User: Which surface does this antibody Fv cover on the Sm domain-containing protein from candidate division MSBL1?

Target: MKNKNNNLIQMTEDKPISLEELLDKEITVQPKGKQKLRGTLTKFDDYMNLVLKNVKEYKDEELVKEYELVVVKGGNIQSITI

Starting design: VH: QVQLVQSGAEVKKPGASVKVSCKASGYTFRGLVIHWVRQAPGQGLEWVGWISFARGSTFYAQKFRGRVTMTRDTSISTAYMELSRLRSDDTAVYYCARFNPRFLSTAFAYWGRGTLVTVSS VL: QAVLTQPPSVSGAPGQRVTISCTGSSSNIGKLFDVHWYQQLPGTAPKLLIYGDNERPSGVPDRFSGSKSGTSASLAITGLQAEDEADYYCQSSDYSVRARVFGGGTQLTVL

Reply: It covers a short helix and neighboring strands and loops. The heavy chain meets target Glu20, Glu21, Leu23 and Lys43 through Asp45, while the light chain reaches Asp24, Lys43 and Lys53. Numbering is sequential along each chain. All structures and outcomes are computed, so experiments might disagree. Each candidate is compared with the reference, the best design so far.

User: What does mutating heavy-chain phenylalanine 103 to isoleucine do?

Reply: Phe103, in CDR-H3, has no lasting target contact. The calculation favors the mutation, making this candidate the reference. Isoleucine only grazes target Phe44 and Asp45, which hardly explains the gain.

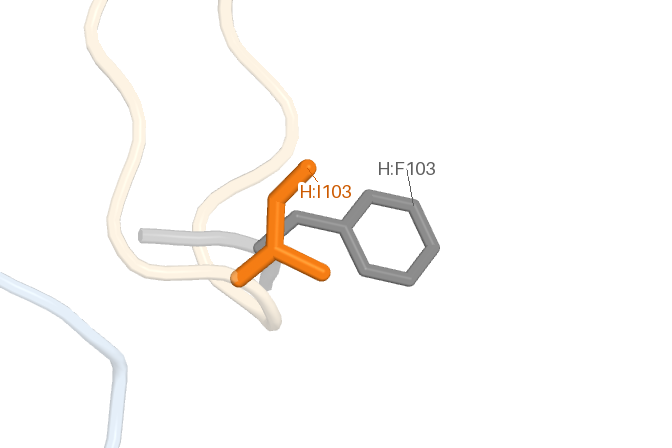
Heavy-chain phenylalanine 103 to isoleucine, old side chain gray and new orange, with no target residue (blue in other close-ups) near enough to draw. Here and below, any dashes link polar atoms that lie close in one sampled model; a bond that most other predictions lack is treated as absent in the text.

User: And light-chain tyrosine 95 to aspartate?

Reply: This CDR-L3 tyrosine has no consistent target partner. The mutation is expected to reduce affinity. Aspartate forms a salt bridge with target Lys53, but backbone hydrogen bonds from light-chain Leu32 to Lys53 and heavy-chain Gly31 to target Ser18 disappear, perhaps outweighing it.

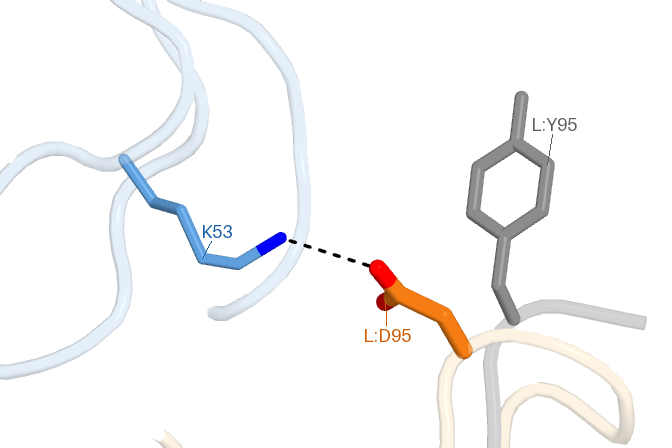
Light-chain tyrosine 95 to aspartate, with target Lys53.

User: What about heavy-chain phenylalanine 99 to proline?

Reply: Phe99, in CDR-H3, rests against target Glu20 and Leu23. Proline is strongly disfavored by the calculation. No reliable binding arrangement emerges, possibly because proline removes the aromatic ring and constrains the backbone.

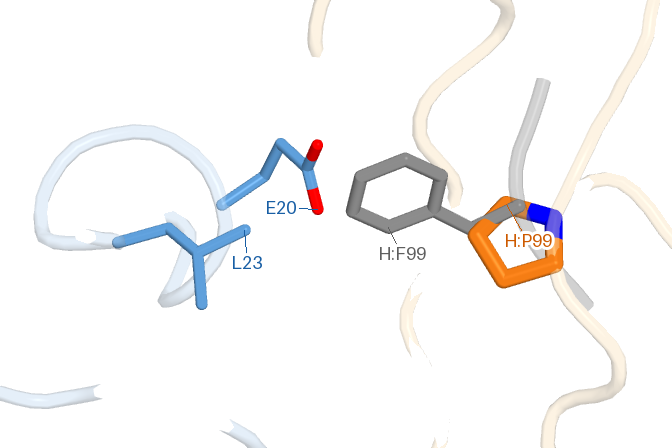
Heavy-chain phenylalanine 99 to proline, with target Glu20 and Leu23.

User: And heavy-chain phenylalanine 99 to alanine?

Reply: The same contacts are involved, and affinity is expected to fall sharply. The complex is again uncertain. Since alanine lacks proline's backbone constraint, the ring itself probably matters.

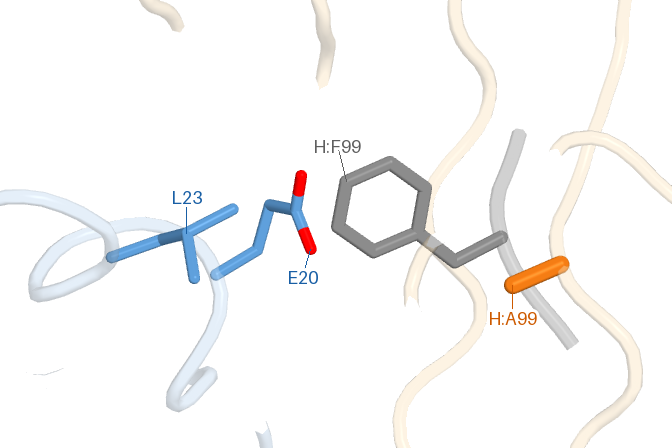
Heavy-chain phenylalanine 99 to alanine, with target Glu20 and Leu23.

User: How does heavy-chain glycine 31 to serine fare?

Reply: This CDR-H1 glycine hydrogen-bonds through its backbone to target Ser18. The calculation heavily disfavors serine and cannot place the antibody reliably. The close approach may need glycine's small size or flexibility.

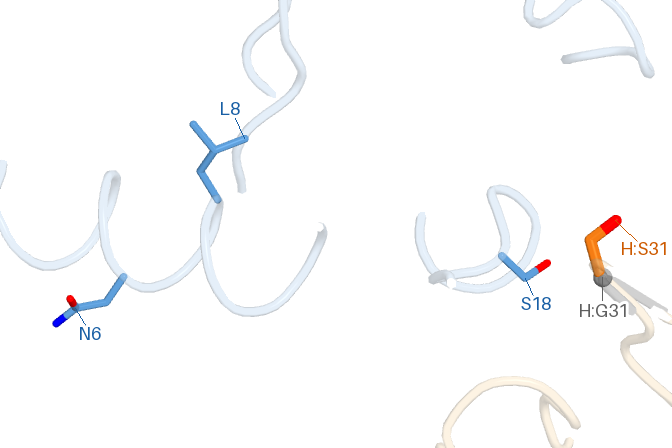
Heavy-chain glycine 31 to serine, near target Asn6, Leu8 and Ser18.

User: What about heavy-chain phenylalanine 29 to aspartate?

Reply: In the reference, this CDR-H1 ring lies against target Asn6. Predicted affinity is essentially unchanged, so phenylalanine stays. Aspartate contacts target Lys4, and light-chain Asp34 gains a salt bridge to target Lys53. The target's N-terminal stretch may accommodate either side chain.

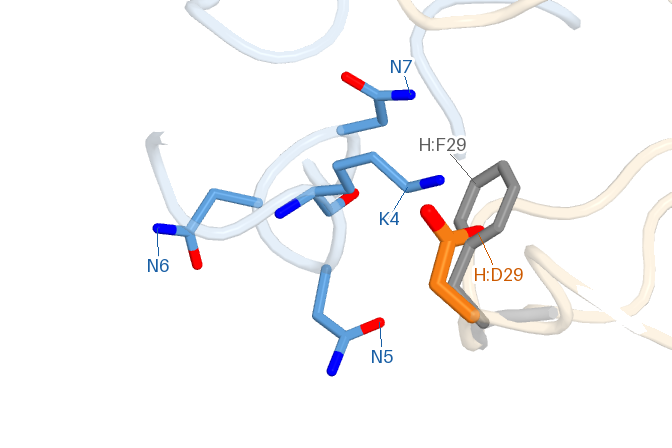
Heavy-chain phenylalanine 29 to aspartate, beside target Lys4 through Asn7.

User: And heavy-chain phenylalanine 99 to tyrosine?

Reply: This adds a hydroxyl to the ring touching target Glu20 and Leu23. It is expected to reduce affinity greatly. No dependable structure results, but with proline and alanine it suggests a snug site suited to a large, nonpolar ring.

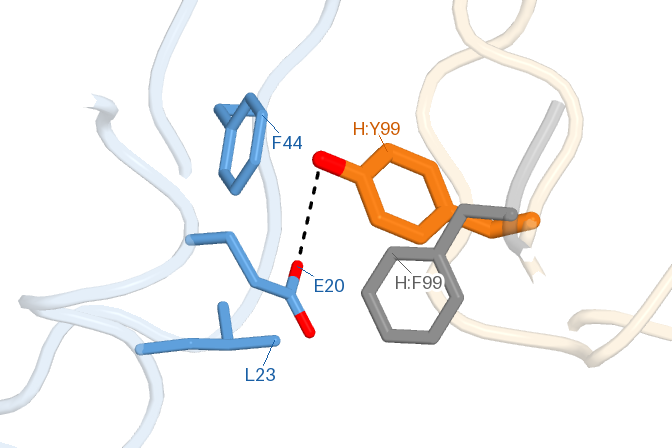
Heavy-chain phenylalanine 99 to tyrosine, with target Glu20, Leu23 and Phe44.

User: What happens with heavy-chain arginine 102 to isoleucine?

Reply: Arg102, in CDR-H3, just brushes target Asp46. Isoleucine is strongly disfavored by the calculation, leaving the binding geometry unresolved. So light a contact explains little, though positive charge near the aspartate may help.

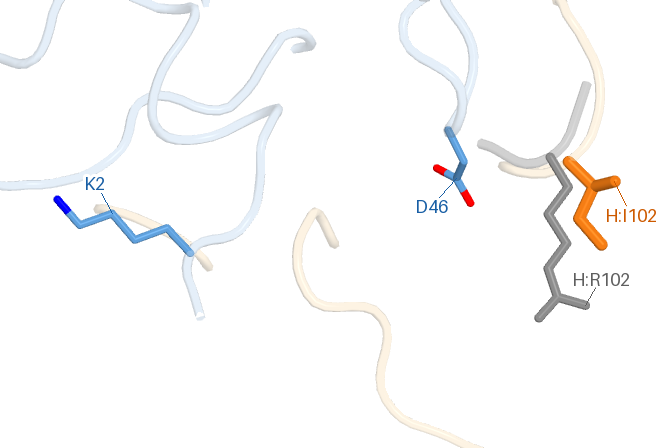
Heavy-chain arginine 102 to isoleucine, near target Lys2 and Asp46.

User: And heavy-chain arginine 102 to lysine?

Reply: This alters the side chain's shape beside target Asp46 while keeping its charge. The calculation disfavors it, though less severely. Lysine skims target Asp46 and Tyr47, and light-chain Arg98 approaches the like-charged target Lys25. Charge seems to supply only part of arginine's contribution.

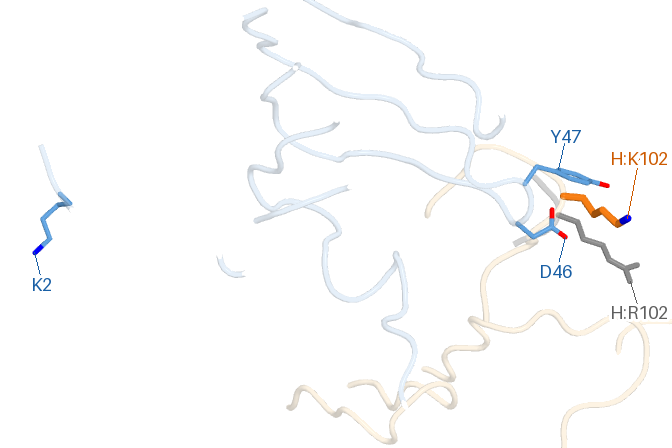
Heavy-chain arginine 102 to lysine, near target Lys2, Asp46 and Tyr47.

User: How about heavy-chain isoleucine 103 to leucine?

Reply: Ile103 lightly touches target Phe44 and Asp45. The calculation has no real preference, so isoleucine remains. Leucine makes the same faint contacts, suggesting either aliphatic shape fits.

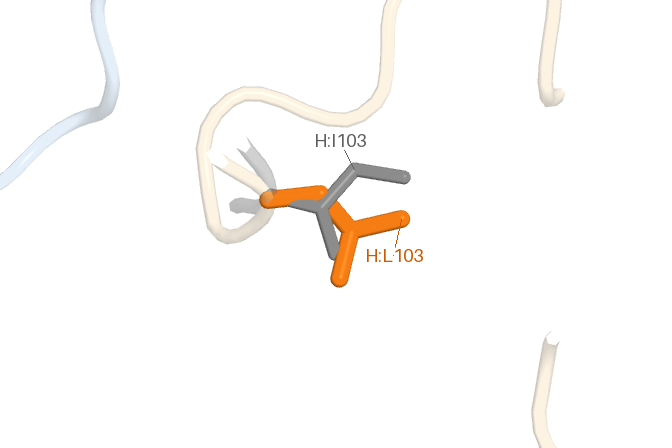
Heavy-chain isoleucine 103 to leucine, with no target residue near enough to draw.

User: What does heavy-chain arginine 55 to tyrosine do?

Reply: In the reference, this CDR-H2 arginine lies along target Lys15 and Ile17 and forms a salt bridge with Glu21. A large reduction in affinity is expected. The antibody has no trustworthy placement; a rigid, bulky ring may fit poorly here.

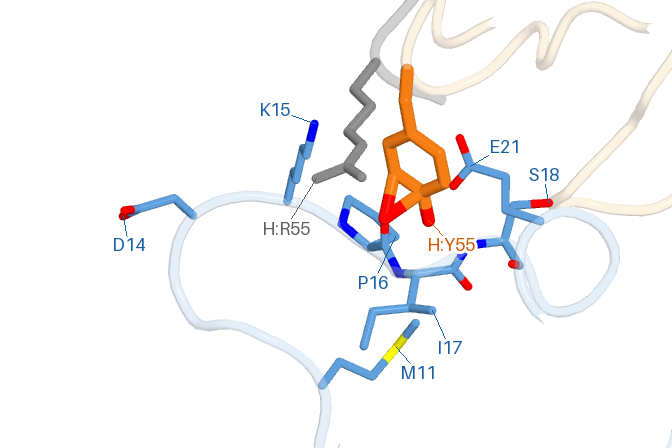
Heavy-chain arginine 55 to tyrosine, with target residues including Lys15, Ile17 and Glu21.

User: And heavy-chain serine 52 to asparagine?

Reply: Ser52, in CDR-H2, sits against target Glu21 and hydrogen-bonds to it. The calculation strongly disfavors asparagine and yields no convincing complex. The longer amide probably cannot reproduce the hydroxyl's close fit.

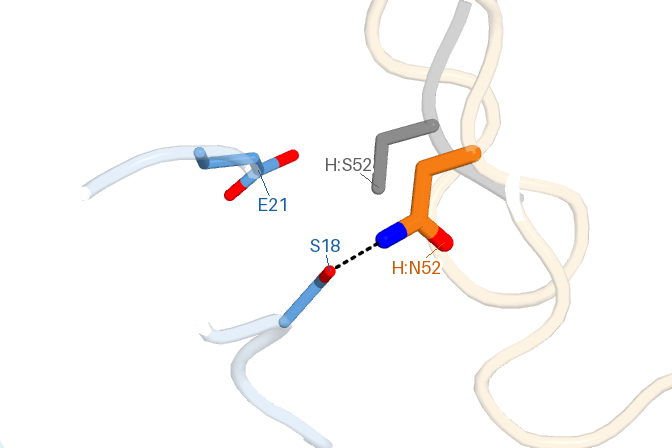
Heavy-chain serine 52 to asparagine, with target Ser18 and Glu21.

User: What about heavy-chain valine 33 to leucine?

Reply: Val33, in CDR-H1, presses against target Glu20. Leucine is expected to reduce affinity. It adds a backbone hydrogen bond to Glu20 and contact with Glu21, but heavy-chain Phe99 trades target Leu23 for Phe44. The extra bulk may disturb neighboring packing.

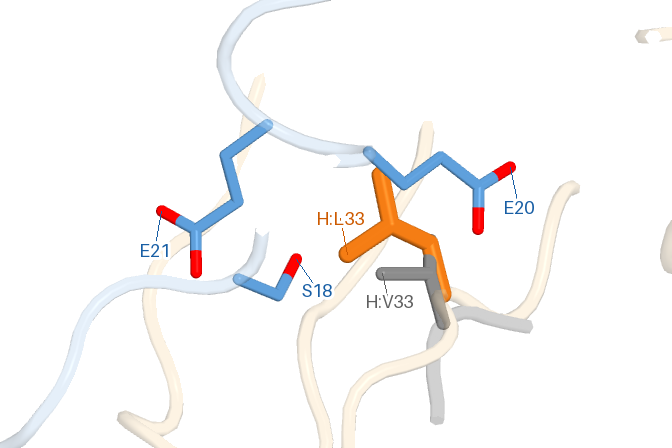
Heavy-chain valine 33 to leucine, with target Ser18, Glu20 and Glu21.

User: How does heavy-chain arginine 55 to serine fare?

Reply: Arginine contacts target Lys15, Ile17 and Glu21, as before. Serine is favored by the calculation, and this candidate becomes the reference. It hydrogen-bonds to Glu21, while heavy-chain Ala54 settles against Ile17. Unlike tyrosine, a small polar residue may let the loop sit closer, and it also removes positive charge near Lys15.

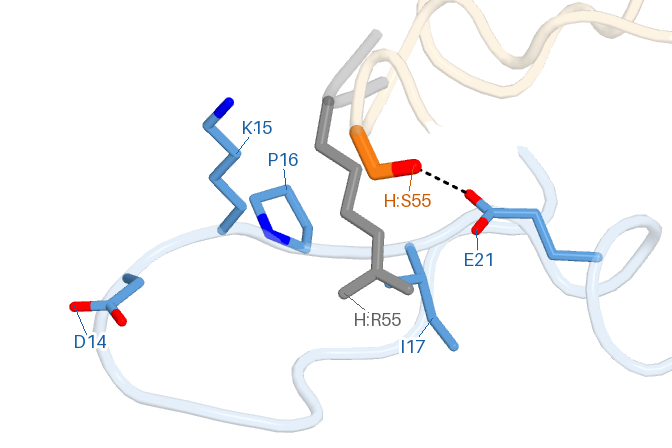
Heavy-chain arginine 55 to serine, with target residues including Lys15, Ile17 and Glu21.

User: And light-chain phenylalanine 33 to asparagine?

Reply: This CDR-L1 ring leans on target Thr42. The mutation is expected to enhance affinity and joins the reference. Asparagine only grazes target Lys53, but heavy-chain Pro101 now meets target Asp46, and light-chain Arg98 hydrogen-bonds to the backbone of target Glu21 and Leu23. The benefit may be indirect, with loss of the ring letting other loops settle.

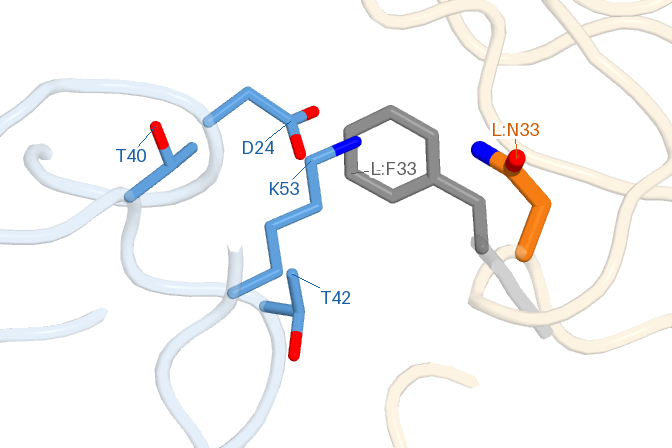
Light-chain phenylalanine 33 to asparagine, near target Asp24, Thr40, Thr42 and Lys53.

User: Which candidate is best overall?

Reply: The one combining heavy-chain Ile103 and Ser55 with light-chain Asn33. The calculation strongly favors it over the start, with moderate confidence in its interface.

Its sequence: VH: QVQLVQSGAEVKKPGASVKVSCKASGYTFRGLVIHWVRQAPGQGLEWVGWISFASGSTFYAQKFRGRVTMTRDTSISTAYMELSRLRSDDTAVYYCARFNPRILSTAFAYWGRGTLVTVSS VL: QAVLTQPPSVSGAPGQRVTISCTGSSSNIGKLNDVHWYQQLPGTAPKLLIYGDNERPSGVPDRFSGSKSGTSASLAITGLQAEDEADYYCQSSDYSVRARVFGGGTQLTVL

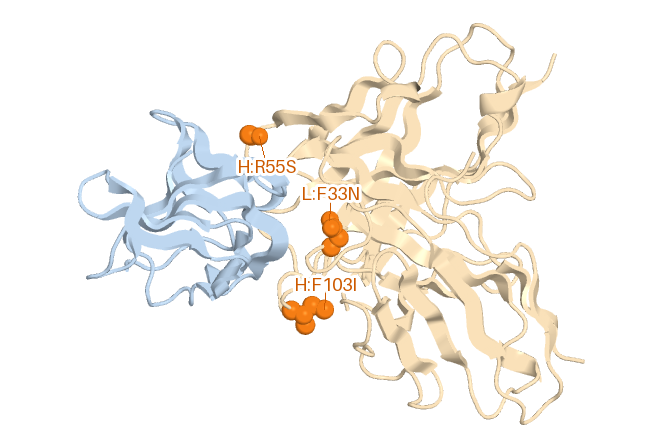
The final complex, target pale blue and binder pale orange, with mutated side chains as orange spheres.

User: What does this target want from a binder?

Reply: The predictions favor a close fit around its short helix. On the heavy chain, that means Phe99 against target Glu20, Leu23 and Phe44, compact Val33 beside Glu20, Gly31 at target Ser18, and small hydroxyl side chains at 52 and 55 bonding to target Glu21. Heavy-chain His35 and Leu104 and light-chain Asp34 and Arg98 also make contacts, though no mutation tests them.

At the edges, the predictions prefer heavy-chain Arg102 and an aliphatic residue at 103, with light-chain Asn33 and Tyr95. They argue against replacing heavy-chain Phe99, enlarging heavy-chain positions 31, 33 or 52, putting tyrosine at 55, or adding a salt bridge at the expense of existing hydrogen bonds.